Our target was the human collagen alpha-1(XVI) chain, COL16A1.

Target sequence: GFNLIHRLSLMKTSAIKKIRNPKGPLILRLGAAPVTQPTRRVFPRGLPEEFALVLTLLLKKHTHQKTWYLFQVTDANGYPQISLEVNSQERSLELRAQGQDGDFVSCIFPVPQLFDLRWHKLMLSVAGRVASVHVDCSSASSQPLGPRRPMRPVGHVFLGLDAEQGKPVSFDLQQVHIYCDP

Starting antibody Fv, with its heavy (HC) and light (LC) chains each numbered sequentially: VH: QVQLVESGGGLVKPGGSLRLSCAASGFFFSNYYMHWIRQAPGKGLEWVSYIYLRNSYTRYADSVKGRFTISRDNAKSSLYLQMNSLRAEDTAVYYCARTYSGAWPFDYWGQGTLVTVSS VL: DIQMTQSPSSLSASVGDRVTITCQASQDISNYLNWYQQKPGKAPKLLIYAASNLHTGVPSRFSGSGSGTDFTFTISGLQPEDIATYYCQQYDDLPYTFGGGTKVEIK

Here is the predicted structure of the unmutated complex.
């Protein structure tokens, strides 16, 4: 798997506060600076079409009125190829990816448990024509996902981007990984 | 091909109401934020409102807040603007437009519908 | 609100000329700026997004540059079909706001 803490240079970004956690891994407090790197640096061979994204994160109270991208990959022109969007008002995640016909394909995962101001492990799996979300030890929520355009290994990867203003979003993070064999 | 067609404009007296519609085709309507932008005759462009992919999340310019309501019907691929308590300064051509998110370029616009608010 | 000051308000140039339009934001908007072309009686058309990226199908004579508060839009060889009003638009913060427009005419 790919450790995105390393690939996005989070430990080397001075604006990101590192908080000692006696109960577990170091806490990275995001929101003070943009979290972005060229896709080629993060995924040298490109983001695979089938993958699992795993995060250990804490959503904060002030984001409860926001729509934002937890994870987004763009093309060279900054146009989105895939986005995992947090809709705080509906308490859901929405996955959108470029479809084979040039429009986006999407699916929605209710995740009210993420919004209790506690730490959670979130797993998104994308495999074939199905996407699935797990929160902690719960059973998966699976949704059909239409046929997708192959991911191109250009553009940028973003973590925590406000969908209205395009600015960094505050949340806390302990883990973020991509696995190529979900 | 992407197509957006506005309708419902017309002449209305101050204090009156109108409901604008925008019919979308050529794309998956529910995948896009939708906006209304207006242009007073001989003037520049003014953003009015947007709505998220579903009816759960809306934003308005201060000049129309409390008087205008944006909504959508994804099953009909249609966007609406309910305009109440209309004023002379609301006179404009009203365009619908789409974006990937609330903070992205307006990549396709309709041709507009004229609203005239006059005594 | 973020104010967008666009200049000039109008200009006349000859076919083949280089045309430059500027746009200034009242605060730092990073690169969250678009340029639109509007021909008389028509809806605006996106030309450039994120300050410098050409939208699909837009001729290469159009270009944009800048970041922060100062932005420039350039037509490198004006053509007769480029007669239009051009608008900048910021999308950094609500409400999204447009410049006042620049009307471009042929001498």
């Amino acid at each position: 798997g790919f450790n995105l803490i390393h690939r996005l240079s989070l430990m080397k970004t001075s604006a990101i506060k590192k908080i000692r956690n006696p109960k577990g891994p170091l806490i990275l407090r995001l929101g003070a600076a943009p979290v972005t790197q060229p896709t080629r640096r993060v995924f040298p061979r490109g983001l695979p079409e089938e993958f699992a994204l795993v995060l250990t994160l804490l959503l904060k109270k002030h984001t409860h009125q926001k729509t934002w991208y937890l994870f987004q990959v763009t093309d060279a022109n900054g146009y989105p190829q895939i986005s995992l969007e947090v809709n705080s008002q509906e308490r859901s995640l929405e996955l959108r990816a470029q479809g084979q016909d040039g429009d986006f394909v999407s699916c929605i995962f209710p995740v009210p448990q993420l919004f209790d101001l506690r730490w959670h492990k979130l797993m998104l799996s994308v495999a074939g024509r199905v996407a699935s979300v797990h929160v902690d030890c719960s059973s998966a929520s699976s949704q059909p996902l239409g046929p997708r355009r192959p991911m191109r290994p250009v553009g940028h990867v973003f973590l925590g981007l406000d969908a209205e203003q395009g600015k960094p979003v505050s949340f806390d993070l302990q883990q973020v990984h991509i696995y190529c064999d979900p | 091909q992407v197509q957006l067609v506005e309708s419902g404009g017309g002449l209305v007296k101050p204090g009156g109401s109108l409901r604008l519609s925008c019919a979308a085709s050529g794309f998956f309507f529910s995948n896009y934020y939708m906006h209304w932008i207006r242009q007073a005759p001989g003037k520049g462009l003014e953003w009015v409102s947007y709505i998220y992919l579903r009816n759960s999340y809306t934003r308005y310019a201060d000049s129309v807040k409390g008087r205008f309501t944006i909504s959508r019907d994804n099953a009909k691929s249609s966007l609406y603007l309910q305009m109440n308590s209309l004023r002379a300064e609301d006179t404009a051509v009203y365009y619908c437009a789409r974006t990937y998110s609330g903070a992205w370029p307006f990549d396709y616009w309709g041709q507009g519908t004229l609203v005239t608010v006059s005594s | 609100d973020i104010q967008m000051t666009q200049s000039p308000s109008s200009l006349s140039a000859s076919v083949g000329d280089r045309v430059t339009i500027t746009c200034q934001a009242s605060q730092d908007i990073s690169n969250y700026l678009n340029w639109y072309q509007q021909k008389p009686g028509k809806a605006p058309k996106l030309l450039i997004y994120a300050a410098s990226n050409l939208h699909t199908g837009v001729p290469s004579r159009f270009s944009g540059s800048g970041s922060g508060t100062d932005f420039t839009f350039t037509i490198s060889g004006l053509q007769p079909e480029d007669i239009a009003t051009y608008y900048c638009q910021q999308y950094d913060d609500l409400p999204y706001t447009f410049g006042g427009g620049t009307k471009v005419e042929i001498k």

Every structure and outcome here came from computing and comparing predicted complexes, not from measurement.

## Candidate 1: HC Y33F

We began with Y33F, which removed the hydroxyl from HC Tyr33 in CDR-H1. The starting antibody could not be placed reliably on the target, so its contacts were unknown. In this model, the mutation appeared to leave it worse at binding. Placement remained uncertain, offering no explanation, and the start remained the parent.

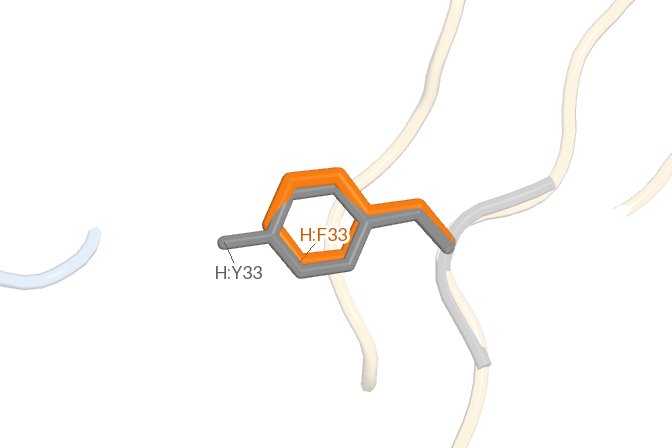
HC Y33F with the parent overlaid on the new pose, old side chain gray and new orange; target residues, elsewhere blue, were too distant to draw. Each close-up shows one of several predicted models, with close polar atoms joined by dashes; the text counts only contacts that most of the models share.

## Candidate 2: LC N53E

N53E put a negative charge in CDR-L2, where LC Asn53 likewise had no trustworthy contacts. This variant was predicted to bind the target worse. With no reliable pose, we could not say why. Asparagine stayed.

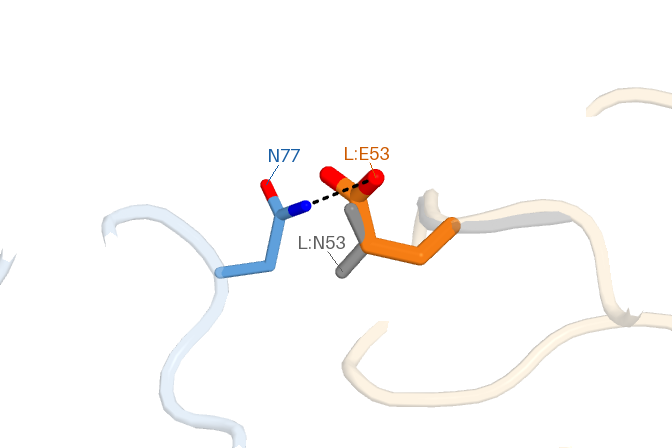
LC N53E near target Asn77, with the parent overlaid.

## Candidate 3: HC Y33W

Y33W enlarged the ring of HC Tyr33, whose partners were still unknown. The model's output was greatly improved binding, and this became the parent. A credible pose emerged, with the tryptophan against target Thr67, Ala163 and Glu164. Its broad indole probably covered a patch that the single rings of tyrosine and phenylalanine could not.

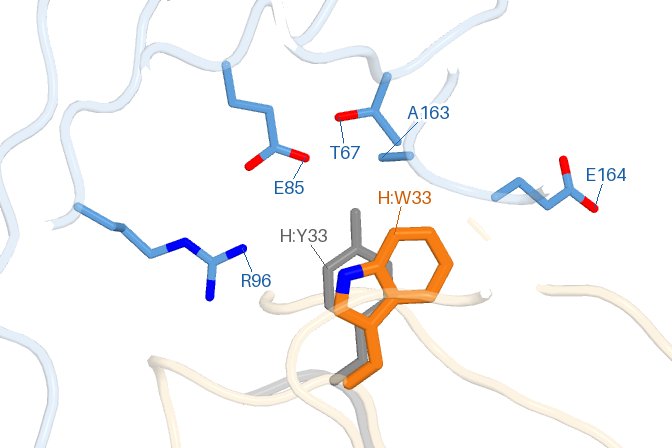
HC Y33W among target Thr67, Glu85, Arg96, Ala163 and Glu164.

## Candidate 4: HC A103S

In CDR-H3, A103S added a hydroxyl to HC Ala103, which touched target Gln165 and hydrogen-bonded, backbone to backbone, with target Glu164. As modelled, the mutation left the antibody far worse at binding, and it was dropped. The pose became uncertain. Perhaps the short hydroxyl group gave up water without reaching a partner.

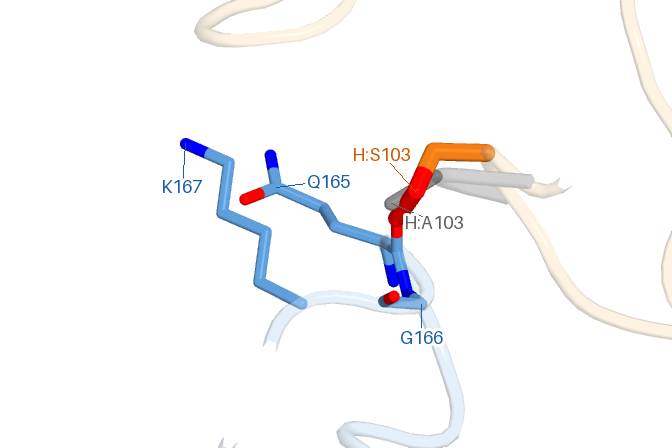
HC A103S near target Gln165, Gly166 and Lys167, with the parent overlaid.

## Candidate 5: HC R54E

R54E reversed a charge in CDR-H2, where HC Arg54 formed salt bridges with target Glu90 and Glu94. The variant was expected to bind far worse, so arginine stayed. No dependable pose remained, plausibly because attraction to those glutamates had turned into repulsion.

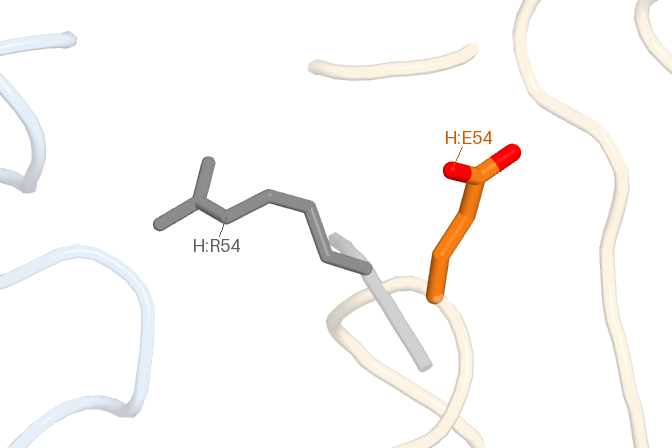
HC R54E with the parent overlaid and no target residue near enough to draw.

## Candidate 6: HC W33N

W33N put a small amide in place of HC Trp33, which lay against target Thr67, Ala163 and Glu164. The calculation returned severely impaired binding, and tryptophan was kept. The antibody lost its defined placement, again suggesting that this position needed a large packing surface.

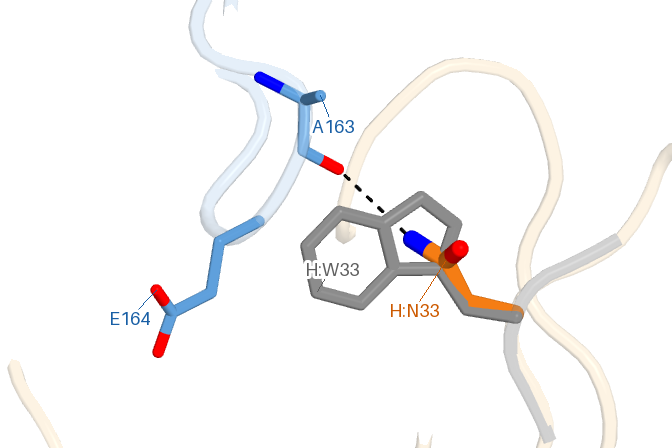
HC W33N near target Ala163 and Glu164, with the parent overlaid.

## Candidate 7: HC N31M

N31M replaced HC Asn31 in CDR-H1. Its backbone hydrogen-bonded to target Arg96, while its side chain bonded to target Ser106 and the backbone of Phe104. In this model, methionine appeared to make binding far worse, and it was not retained. The pose was no longer reliable, probably because a nonpolar side chain could not replace the amide's hydrogen bonds.

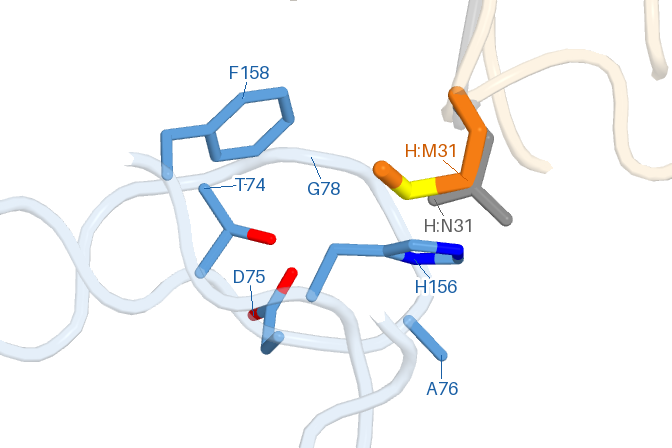
HC N31M near target Thr74, Asp75, His156 and Phe158, with the parent overlaid.

## Candidate 8: HC A103H

A103H brought us back to HC Ala103, with its backbone bond to target Glu164 and its contact with Gln165. This variant bound far better, according to the prediction, and became the parent.

Histidine kept those interactions, added hydrogen bonds to the backbones of target Ala163 and Gln165, and reached Gly166. HC Trp104 also gained contact with target Pro80. Unlike serine, the imidazole was probably long and broad enough both to find a polar partner and to rest along this loop.

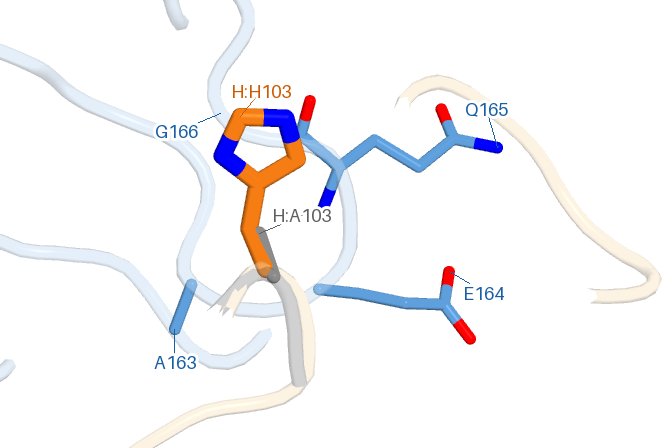
HC A103H beside target Ala163, Glu164, Gln165 and Gly166.

## Candidate 9: HC S56Y

S56Y enlarged HC Ser56 in CDR-H2, which hydrogen-bonded to target Glu90 and, through its backbone, to Gln89. The model reported essentially unaltered binding, so serine stayed. Tyrosine bonded to target Asn87 and Glu90, but the backbone bond disappeared, as did some packing by HC Tyr32, Leu53 and Arg54. Gains and losses seemed to cancel.

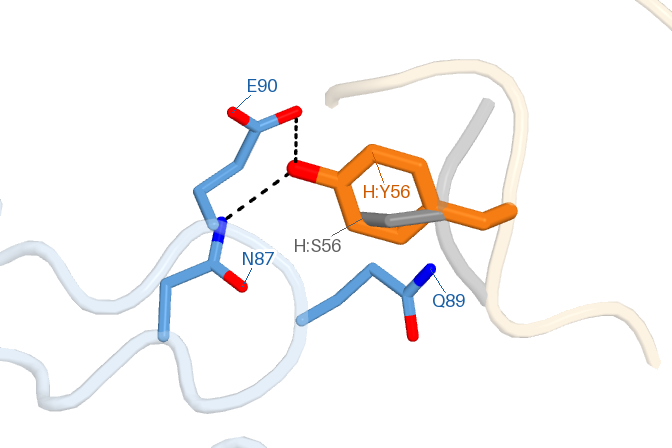
HC S56Y beside target Asn87, Gln89 and Glu90.

## Candidate 10: HC L53Y

L53Y put an aromatic ring where HC Leu53, in CDR-H2, leaned on target Arg96. In the prediction, this left the antibody far worse at binding, and the parent stood.

Tyrosine did form hydrogen bonds with target Glu85 and Arg96. But contacts shifted elsewhere: despite some gains, HC Trp33 lost target Glu164, HC Tyr57 lost its bond to target Asn87, and HC Ser101 lost target Tyr69. The bulky ring may have disturbed the wider fit.

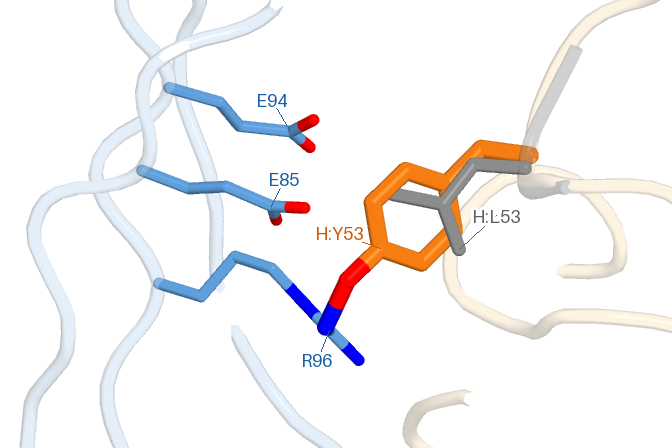
HC L53Y beside target Glu85, Glu94 and Arg96.

## Candidate 11: HC L53Q

L53Q exchanged that same leucine, resting on target Arg96, for glutamine. The variant was predicted to bind better and became the parent. Glutamine traded the packing contact for a hydrogen bond to target Glu85. Tyrosine had reached Glu85 too, so the likely advantage was a slim, flexible side chain that suited this charged patch without displacing its neighbours.

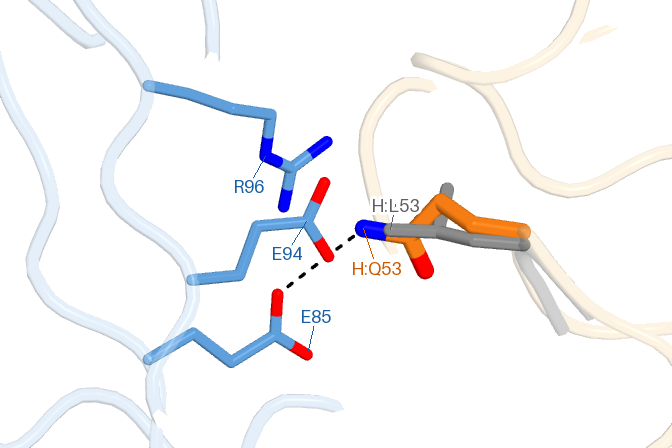
HC L53Q beside target Glu85, Glu94 and Arg96.

## Candidate 12: HC Y50K

Y50K introduced a positive charge at HC Tyr50 in CDR-H2, which touched and hydrogen-bonded to target Glu164. The computed result was sharply impaired binding, so tyrosine stayed.

Lysine made a salt bridge with that glutamate, yet CDR-H1 contacts rearranged, and HC Asn31 lost its hydrogen bonds to target Arg96 and Phe104. The rigid ring may have supported the binding site in a way that charge pairing could not.

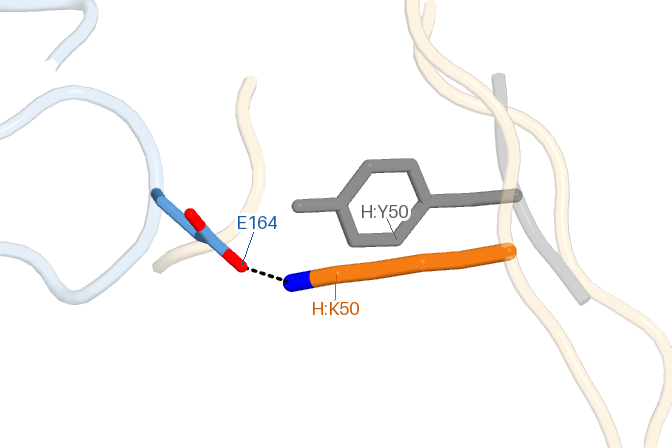
HC Y50K beside target Glu164.

## Candidate 13: HC W104H

W104H shrank HC Trp104 in CDR-H3, which covered target Gly78, Tyr79 and Pro80. In this model, the antibody appeared no better or worse at binding, and the parent was unchanged. Histidine lost target Gly78 but held Tyr79 and Pro80, with mixed changes elsewhere. A smaller ring apparently sufficed.

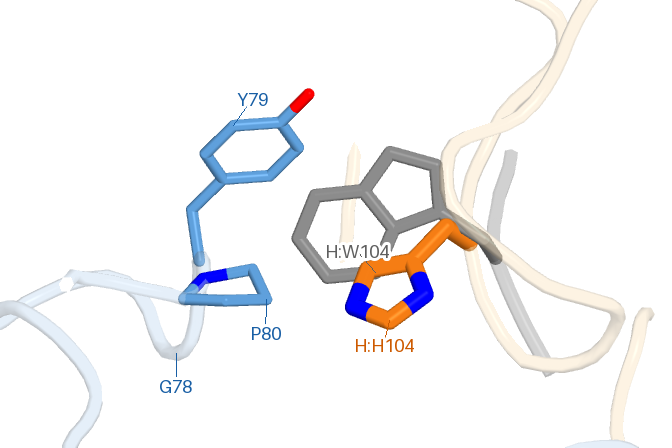
HC W104H beside target Gly78, Tyr79 and Pro80.

## Candidate 14: HC F28T and HC W104Y

F28T and W104Y came together. HC Phe28, in CDR-H1, touched target Asp103 and bonded to it through its own backbone, while HC Trp104 covered target Gly78 to Pro80. The double variant was expected to bind slightly better, and both mutations were kept.

Threonine retained only the backbone bond. Tyrosine held target Tyr79 and Pro80 and added a hydrogen bond to Gln72. HC Ser101 gained bonds to target Tyr69 and Ala163, although some contacts vanished, including HC Trp33 with target Thr67. The new bonds may have helped, but neither mutation could be credited alone.

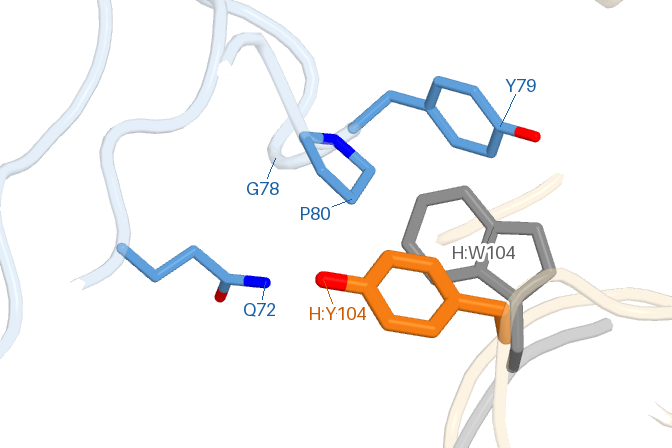
HC W104Y beside target Gln72, Gly78, Tyr79 and Pro80.

## What the predictions favored

Candidate 14 was the best overall, with far better predicted binding than the start. It carried HC F28T, Y33W, L53Q, A103H and W104Y.

Final sequence: VH: QVQLVESGGGLVKPGGSLRLSCAASGFTFSNYWMHWIRQAPGKGLEWVSYIYQRNSYTRYADSVKGRFTISRDNAKSSLYLQMNSLRAEDTAVYYCARTYSGHYPFDYWGQGTLVTVSS VL: DIQMTQSPSSLSASVGDRVTITCQASQDISNYLNWYQQKPGKAPKLLIYAASNLHTGVPSRFSGSGSGTDFTFTISGLQPEDIATYYCQQYDDLPYTFGGGTKVEIK

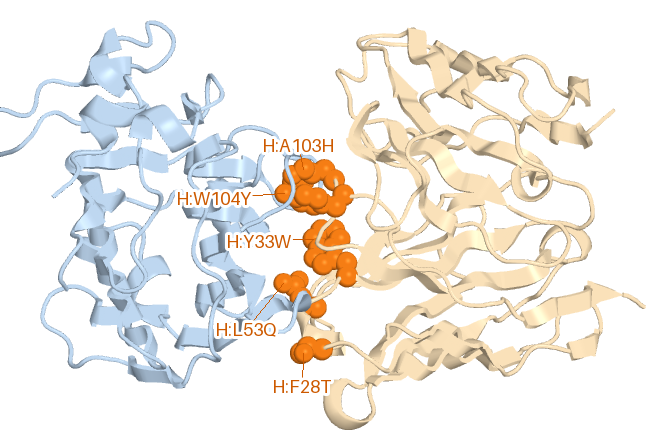
The final complex, with the target pale blue, the binder pale orange and the mutated side chains as orange spheres.

So what did this target want? The heavy chain carried most of the modelled interface. Against the target loop from Ala163 to Gly166, the predictions favored a broad tryptophan at HC 33, a hydrogen-bonding histidine at HC 103 and tyrosine at HC 50. Facing target Glu85, Glu90 and Glu94, they favored a slim amide at HC 53 and a positive arginine at HC 54. HC 31 was best left as asparagine. HC Tyr52, Tyr57 and Tyr100 also made extensive contacts but were never varied, while HC 56 tolerated tyrosine and HC 104 accepted several aromatic rings.

The predictions argued against smaller residues at HC 33, serine at HC 103, methionine at HC 31, and glutamate at HC 54 or LC 53. They also disfavored tyrosine at HC 53 and lysine at HC 50, where an attractive local bond came with losses across the interface.